# Side-chain chemistry of a minibinder against an Anaeromyxobacter DUF2203 protein

The site on this DUF2203 domain-containing protein from Anaeromyxobacter posed a mixed chemical problem. Its helices presented methionine, valine and leucine side chains, but charged groups and a stretch of exposed backbone lay close by. A binder had to cover the greasy surface while accommodating polar groups that would otherwise be surrounded by water.

Target sequence: MDEGPRYFTVEEANDLVSDLEIEFGRVAQVRADMVACVEALGGAEVAMAILQRGEPGPAGHQDGARRLRALADQLGAAVERINGLGCLVKDLEAGLVDFYSLQDGEPVFLCWQYGEPAVSHWHPVDAGFAARQPIEGVTVRPPAFLN

Starting binder sequence: MKRITPKEVFSEALEIAPNAKTPEEFRKALADYLDELEEEDTWVQYDNDEFQVAFFVLNVLFPQFSKISIYPKPDPIIDGDGNIYVLLYVEELQ

The predicted pose of the binder on its target:
């Protein structure tokens, strides 16, 4: 029998922000490296052959193909680590993460986007980022590294 | 209901992407595909890890379509083992 999702308070979700910043920083670096790698390999069609069909890469470019696969593996590992914290990746490229929470006894999502200093918004579980609203009374913590 | 995986959805998106000349063509072809799944009562077994990686890679390979996203509709079916099944829709981000 599977367990249900983890439910977070605002404080519990905020305790994860520094870990999420590390992971999404890695994702941003992987994205940049993948773009460069795809360009060096000759473009999207070659990259699709490598990633989707498992091809070894063109002659003279097999190191690039291995690197592309390694980058995809790093991306998968990052997603696993993020979801393993009990939160939900909603849009990996935009850096969107939701946390199940309760508002007046009803399930809602607390919502965080990479770059925000704290979890400070929520939205209904049947809506998305565009419908999010500020959490009343939330105080934004200054980043610890600024002191 | 019928069931498919995120890998099958991603494979179709990758087949559409190189043949679409504009983001609107891509959005429309994807939307038509997803509408066919819904009409056939075909639900996606939603594995978030798999879906997020696959769609991220699609955006790297075809950045001209980066504003076109696929999202789960509300009201998933959850089975006795906790597996989540969703219908999908296409949205153009602003």
């Amino acid at each position: 029998m599977d367990e249900g999702p983890r439910y977070f308070t605002v404080e519990e979700a905020n305790d994860l922000v520094s870990d999420l910043e590390i992971e999404f920083g890695r994702v941003a670096q992987v994205r940049a490296d993948m773009v460069a790698c795809v360009e060096a390999l000759g473009g999207a069609e070659v990259a699709m052959a490598i990633l989707q069909r498992g091809e070894p890469g063109p002659a003279g470019h097999q190191d690039g193909a291995r690197r592309l696969r390694a980058l995809a593996d790093q991306l998968g590992a990052a997603v696993e680590r993020i979801n393993g914290l009990g939160c939900l990746v909603k849009d990996l490229e935009a850096g969107l993460v939701d946390f199940y929470s309760l508002q007046d006894g009803e399930p809602v999502f607390l919502c965080w986007q990479y770059g925000e200093p704290a979890v400070s918004h929520w939205h209904p579980v049947d809506a998305g980022f565009a419908a999010r609203q500020p959490i009343e009374g939330v105080t934004v913590r200054p980043p610890a590294f600024l002191n | 209901m019928k069931r498919i995986t995120p890998k099958e959805v991603f494979s179709e998106a990758l087949e559409i992407a190189p043949n679409a000349k504009t983001p609107e063509e891509f959005r429309k072809a994807l939307a038509d595909y997803l509408d066919e799944l819904e009409e056939e009562d075909t639900w996606v077994q939603y594995d978030n890890d798999e879906f997020q990686v696959a769609f991220f890679v699609l955006n790297v390979l075809f950045p001209q379509f980066s504003k076109i996203s696929i999202y789960p509709k509300p009201d998933p079916i959850i089975d006795g083992d906790g597996n989540i099944y969703v219908l999908l829709y296409v949205e153009e981000l602003q």

The 94-residue minibinder met the site mainly through its third helix, with further contacts from its first helix, its third strand and nearby loops. All structures and binding effects described here were computed, and none was measured.

## 1. p.Phe56Asp

The edit p.Phe56Asp, in the binder's third helix, had a negative predicted effect. The phenylalanine ring had rested against target Val27, Arg31, Met34, Leu75, Leu92 and Glu93. Aspartate still touched both leucines and formed a salt bridge with Arg31, but it lost Val27 and Met34 and brought a negative charge close to Glu93. Binder Leu61, Tyr71 and Pro74 also lost contacts. The salt bridge probably could not repay the cost of replacing a broad nonpolar surface with a carboxylate.

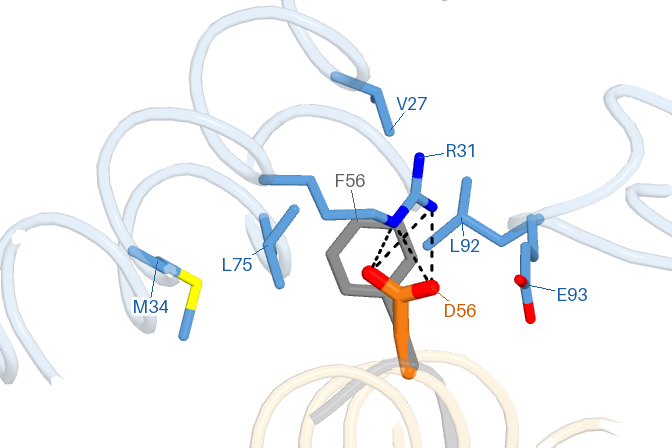
Binder edit p.Phe56Asp, with the old side chain in gray, the new one in orange, and target Val27, Arg31, Met34, Leu75, Leu92 and Glu93 in blue. Dashes in these pictures mark polar contacts in a single prediction; a bond that most other predictions lack is treated as absent in the text.

## 2. p.Val53Phe

With p.Val53Phe, one turn earlier in the same helix, predicted affinity decreased relative to the starting design. Valine had touched target Leu75. Phenylalanine kept that contact and reached target Ala72, while binder Val60 lost its contact with target Arg31. A bulky, rigid ring may have disturbed the seating of the helix, offsetting the extra surface it covered.

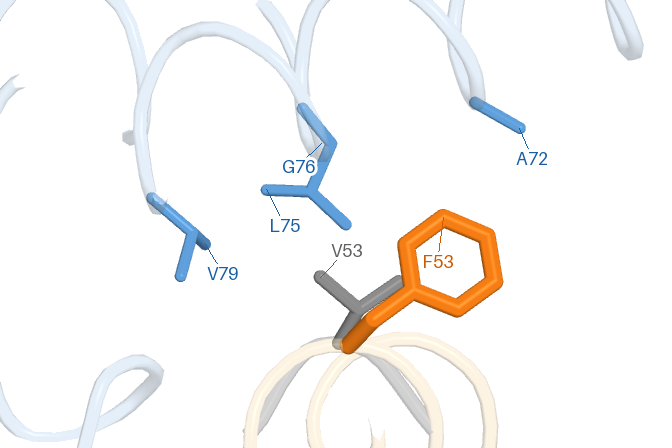
Binder edit p.Val53Phe beside target Ala72, Leu75, Gly76 and Val79.

## 3. p.Val53Met

At the same position, p.Val53Met left predicted affinity about unchanged. Methionine added target Val79 to the existing Leu75 contact. Elsewhere, binder Asp49 no longer sat close to the like charge of target Glu80, but binder Leu61 lost target Met48 and binder Tyr71 lost its hydrogen bond to target Asp91. These gains and losses may have cancelled, and the starting design remained the best design so far.

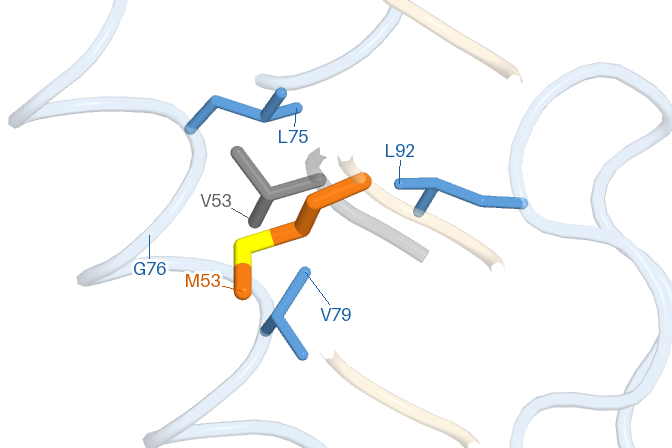
Binder edit p.Val53Met with target Leu75, Gly76, Val79 and Leu92.

## 4. p.Phe56Asn

The p.Phe56Asn variant was a poorer predicted binder than the starting design. Asparagine hydrogen-bonded to target Arg31 and touched Leu75 and Leu92, but gave up the ring's contacts with Val27, Met34 and Glu93. Because a neutral amide also fared badly, charge repulsion alone was unlikely to explain the aspartate result. Loss of the large hydrophobic ring fitted both.

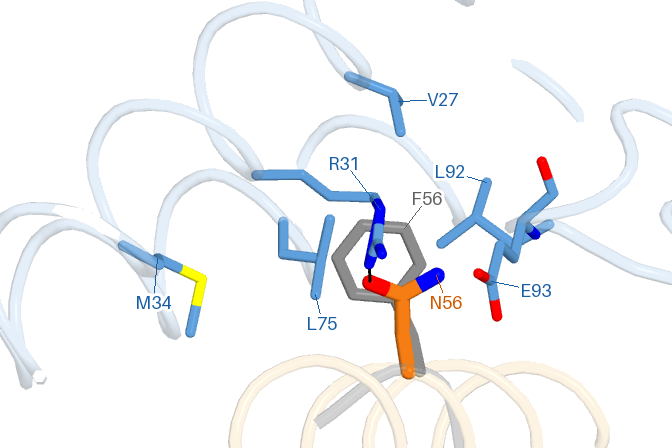
Binder edit p.Phe56Asn among target Val27, Arg31, Met34, Leu75, Leu92 and Glu93.

## 5. p.Asp49Thr

With p.Asp49Thr, early in the binder's third helix, predicted affinity increased greatly. Aspartate had touched target Val79 while holding its carboxylate near that of target Glu80. Threonine lay against Gly76, Val79 and Glu80 and hydrogen-bonded to Glu80, although binder Leu61 lost its contact with target Met48.

Relief of charge repulsion was a likely cause. Threonine also suited this border between polar and nonpolar surface, offering both a hydroxyl and a methyl group. The edit was carried forward, and this variant became the best design so far.

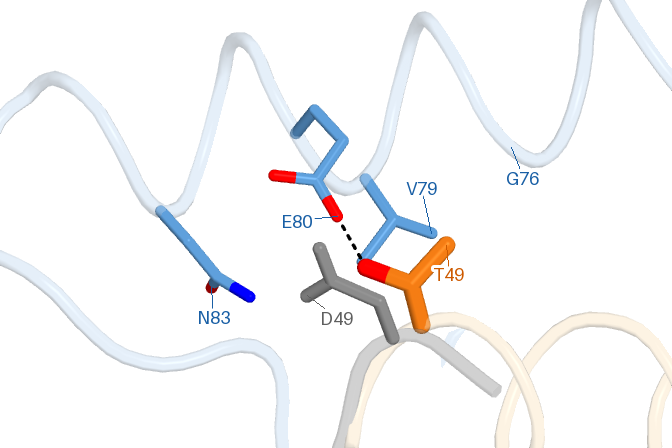
Binder edit p.Asp49Thr facing target Gly76, Val79, Glu80 and Asn83.

## 6. p.Tyr71Arg

Added to the Thr49 design, p.Tyr71Arg in the binder's third strand had a roughly neutral predicted effect. Tyrosine had touched target Asp91 and hydrogen-bonded to it. Arginine formed a salt bridge with Asp91 and a hydrogen bond to the backbone of target Lys90. One set of polar interactions apparently substituted for another of similar worth, and Tyr71 was retained.

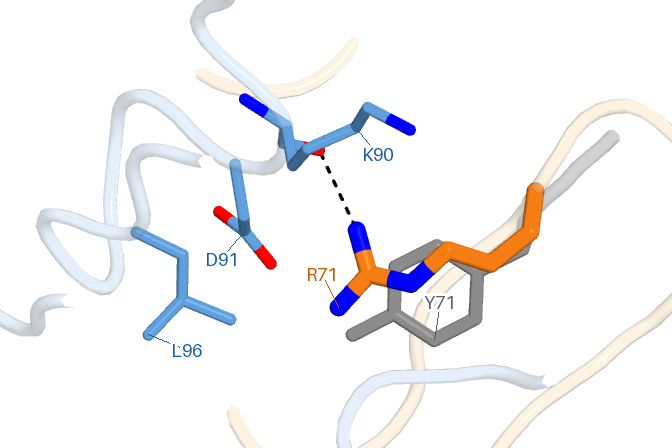
Binder edit p.Tyr71Arg near target Lys90, Asp91 and Leu96.

## 7. p.Leu14Val

In the binder's first helix, p.Leu14Val made little difference to predicted affinity. Leucine had reached target Met48 and Gln52, whereas the shorter valine reached only Met48. Binder Phe62 also lost its contact with that methionine. The lost contacts seemed to contribute little, but shortening the side chain brought no advantage and was not carried forward.

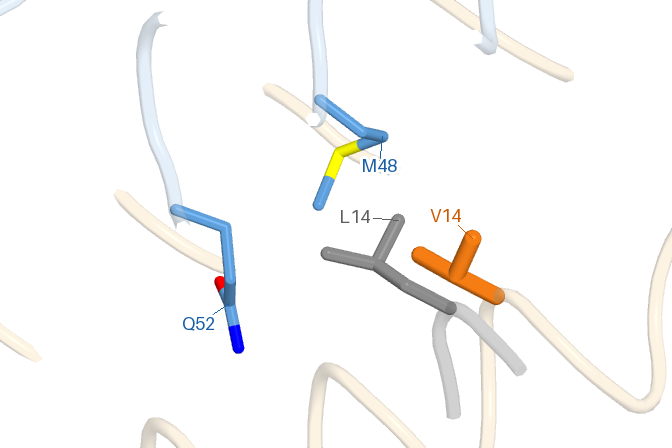
Binder edit p.Leu14Val beside target Met48 and Gln52.

## 8. p.Ser11Lys

The p.Ser11Lys variant, also altered in the first helix, was about as good a predicted binder as the best design so far. Serine had hydrogen-bonded to target Gln52, which lysine only grazed. An exposed hydrogen bond often yields little because water can satisfy both partners, and that may have applied here. Ser11 stayed.

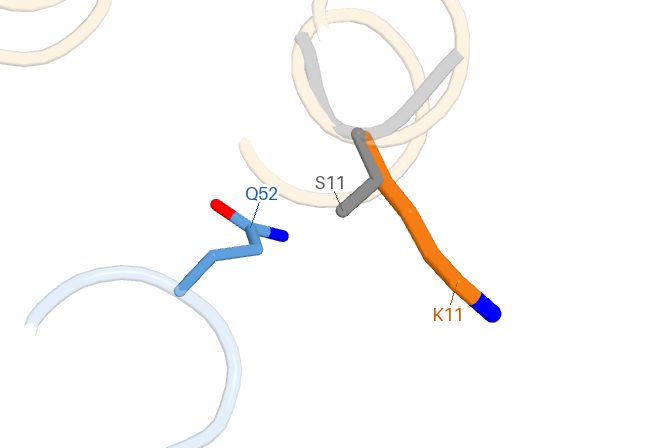
Binder edit p.Ser11Lys next to target Gln52.

## 9. p.Thr49Arg

After p.Thr49Arg in the third helix, predicted affinity held about level. Arginine kept contact with target Gly76 and Glu80, lost Val79, hydrogen-bonded to the Gly76 backbone and replaced threonine's hydrogen bond to Glu80 with a salt bridge. That such different side chains performed alike suggested that the earlier gain came mostly from exchanging aspartate for a residue compatible with Glu80. Thr49 was retained.

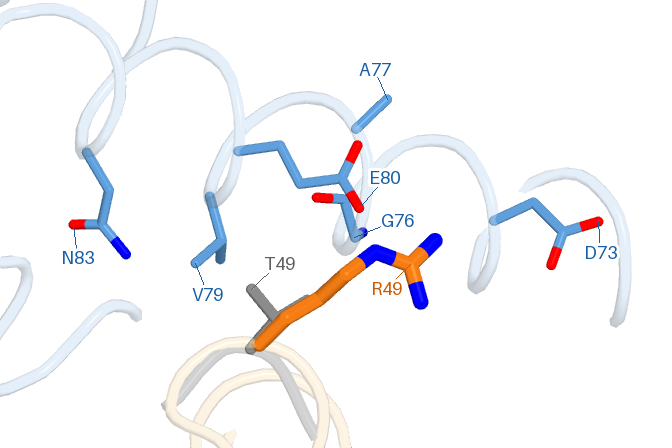
Binder edit p.Thr49Arg with target Asp73, Gly76, Ala77, Val79, Glu80 and Asn83.

## 10. p.Phe56Asn

Repeated in the Thr49 design, p.Phe56Asn had a negative predicted effect. Asparagine again hydrogen-bonded to target Arg31 and touched Leu75, but the ring's contacts with Val27, Leu92 and Glu93 disappeared. Binder Gln52 gained target Val79, while binder Val57 lost target Met34, and binder Asn59 and Val60 lost interactions with target Arg31. The ring apparently remained important even with a better-matched residue at position 49, and Phe56 was kept.

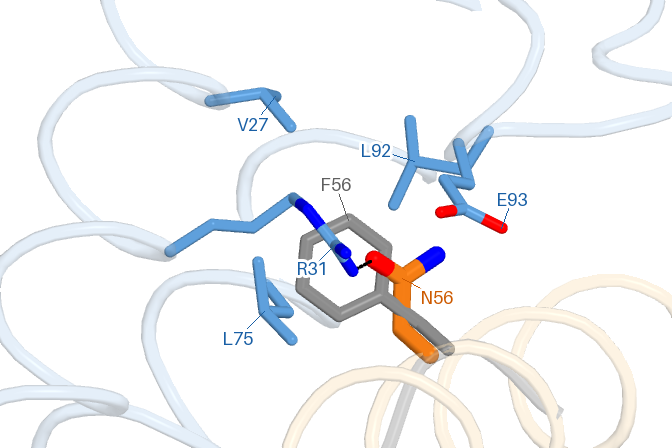
Binder edit p.Phe56Asn among target Val27, Arg31, Leu75, Leu92 and Glu93.

## 11. p.Ser69Lys

The p.Ser69Lys variant, altered in the binder's third strand, was a better predicted binder than the best design so far. Serine had scarcely reached target Asp91. Lysine lay against that residue and formed salt bridges with both Asp91 and target Glu93. Its length and positive charge probably let it engage an acidic patch without sacrificing any substantial existing contact. The edit was carried forward alongside Thr49.

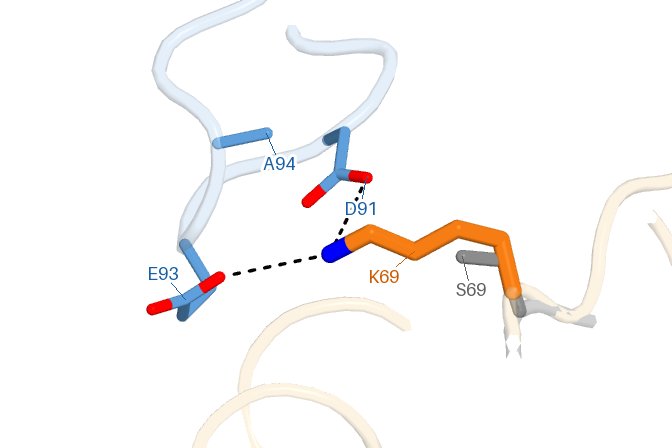
Binder edit p.Ser69Lys facing target Asp91, Glu93 and Ala94.

## 12. p.Leu61Tyr

Against the design carrying Thr49 and Lys69, p.Leu61Tyr at the end of the third helix had no clear predicted effect. Leucine had touched target Val38, Ala44 and Met48. Tyrosine gave up Val38 and reached target Ala47 and Gln52, hydrogen-bonding to Gln52 and to the Ala47 backbone. Binder Asn59 gained a hydrogen bond to target Glu93, but binder Lys7 lost its hold on target Gln52. The exchange appeared even, and Leu61 stayed.

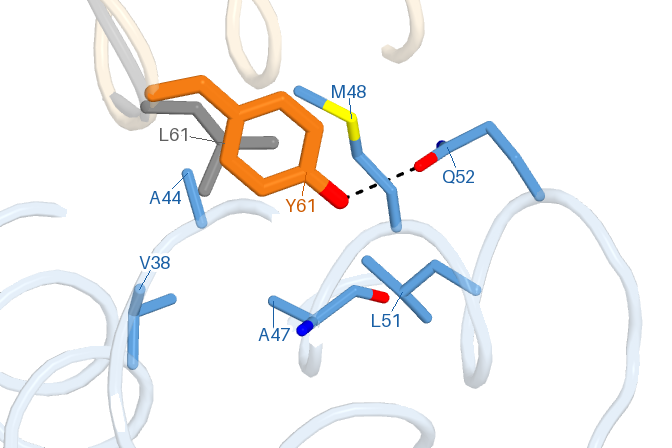
Binder edit p.Leu61Tyr with target Val38, Ala44, Ala47, Met48, Leu51 and Gln52.

## 13. p.Glu91Ser

In the binder's fifth strand, p.Glu91Ser left predicted affinity essentially where it was. Glutamate had only brushed target Ala130, and serine made no consistent contact with the target. The position probably lay too far toward the margin for this edit to matter, and Glu91 was retained.

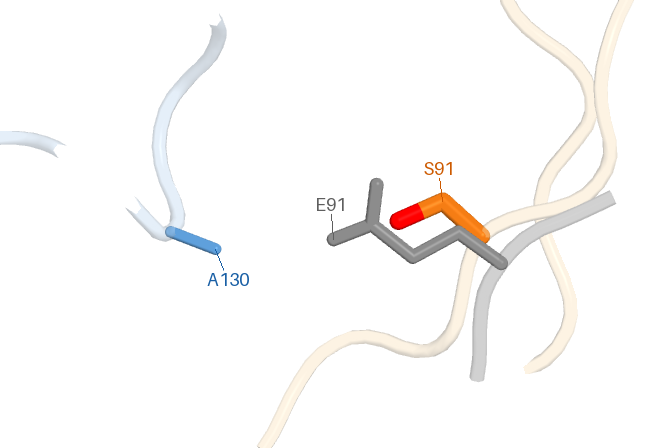
Binder edit p.Glu91Ser near target Ala130.

## 14. p.Pro63Asp

For p.Pro63Asp, in the loop after the binder's third helix, the predicted effect was about neutral. Proline had made only glancing contact with target Arg31, whereas aspartate formed a salt bridge with it. Competition from water, or loss of proline's restraint on the loop, may have offset the attraction, though the contacts alone did not explain the result. The edit was not kept.

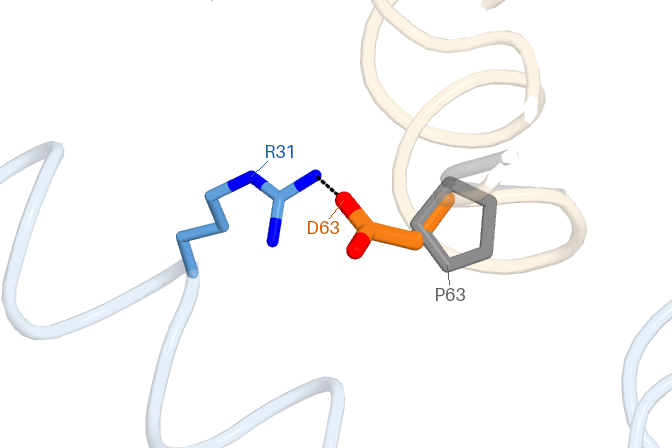
Binder edit p.Pro63Asp beside target Arg31.

## 15. p.Val53Met

When p.Val53Met was repeated in the design carrying Thr49 and Lys69, predicted affinity decreased sharply. Methionine touched target Ala72 and Gly76 as well as valine's partner, Leu75. Meanwhile, binder Lys7 lost its hydrogen bond to the backbone of target Gln52, binder Val57 lost target Leu51, and binder Lys69 lost its salt bridge to target Glu93.

The same edit had been neutral in the starting design, where methionine reached target Val79 instead. The revised interface may have been less able to absorb extra bulk without shifting, so earlier tolerance was a poor guide. Val53 was retained.

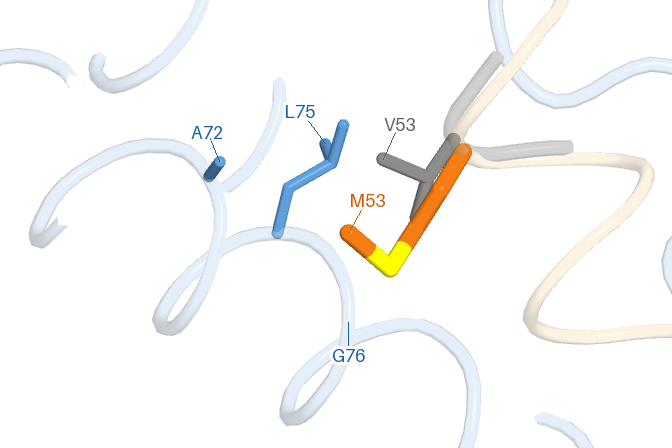
Binder edit p.Val53Met against target Ala72, Leu75 and Gly76.

## 16. p.Leu14His

The first-helix edit p.Leu14His gave a predicted binder comparable to the best design so far. Histidine kept leucine's contact with target Met48 but not with target Gln52, and the binder's own Gln52 lost its packing against target Leu92. As with valine, touching Met48 seemed sufficient at this position. Leu14 stayed.

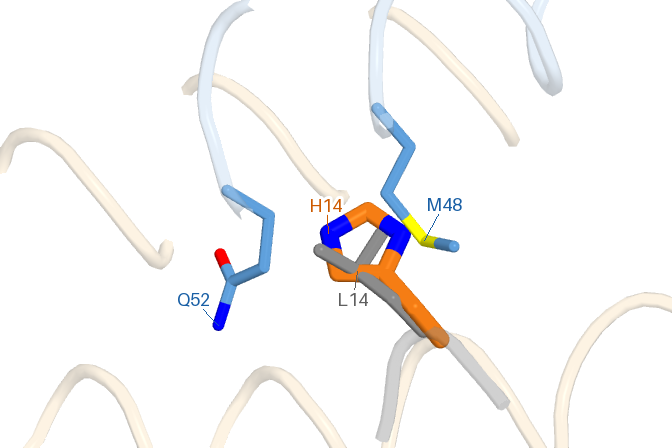
Binder edit p.Leu14His beside target Met48 and Gln52.

## 17. p.Phe10Leu

With p.Phe10Leu, also in the first helix, predicted affinity barely moved. Leucine settled against target Gln52, which phenylalanine had only skimmed, and binder Phe56 regained contact with target Met34. These additions were apparently too minor to matter, and the edit was not carried forward.

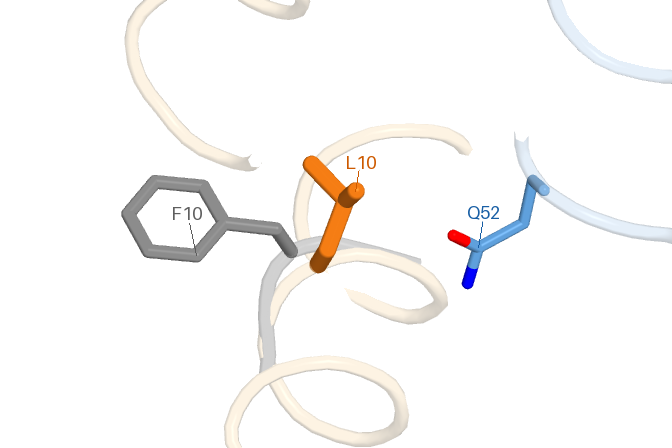
Binder edit p.Phe10Leu next to target Gln52.

## The resulting design

The best design overall combined p.Asp49Thr and p.Ser69Lys. It was a far better predicted binder than the starting design, and its interface was modelled with confidence.

Final binder sequence: MKRITPKEVFSEALEIAPNAKTPEEFRKALADYLDELEEEDTWVQYDNTEFQVAFFVLNVLFPQFSKIKIYPKPDPIIDGDGNIYVLLYVEELQ

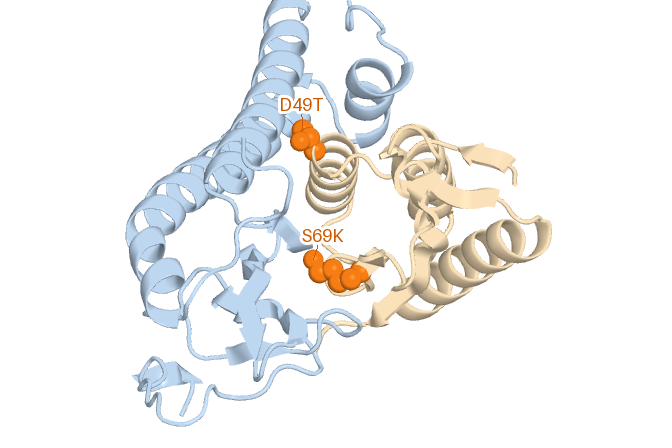
The whole final complex, with the target in pale blue, the binder in pale orange, and the side chains changed by p.Asp49Thr and p.Ser69Lys as orange spheres.

## What this target wanted from a binder

The predictions favored a helix with a closely fitted hydrophobic face. Binder Phe56 supplied a large ring against target Val27, Arg31, Leu75 and Leu92, and compact Val53 sat against Leu75. Binder Val57, Val60 and Leu61 extended that face toward target Met34, Val35 and Met48. Binder Asn48 and Gln52 hydrogen-bonded to the target backbone at Val89, Lys90 and Leu92, although no edit tested their importance.

Around this core, the predictions favored partners for the target's acidic groups: threonine or arginine at binder position 49 opposite Glu80, lysine at 69 opposite Asp91 and Glu93, and tyrosine or arginine at 71 beside Asp91. Binder positions 10, 11, 14, 61, 63 and 91 tolerated the edits tried without a predicted gain.

The choices to avoid, according to the predictions, were a negative charge at binder position 49, a small polar residue at 56, and extra bulk at 53, which was neutral at best. A new salt bridge or hydrogen bond did not by itself raise predicted affinity, and neither made up for losing the ring at the center of the interface.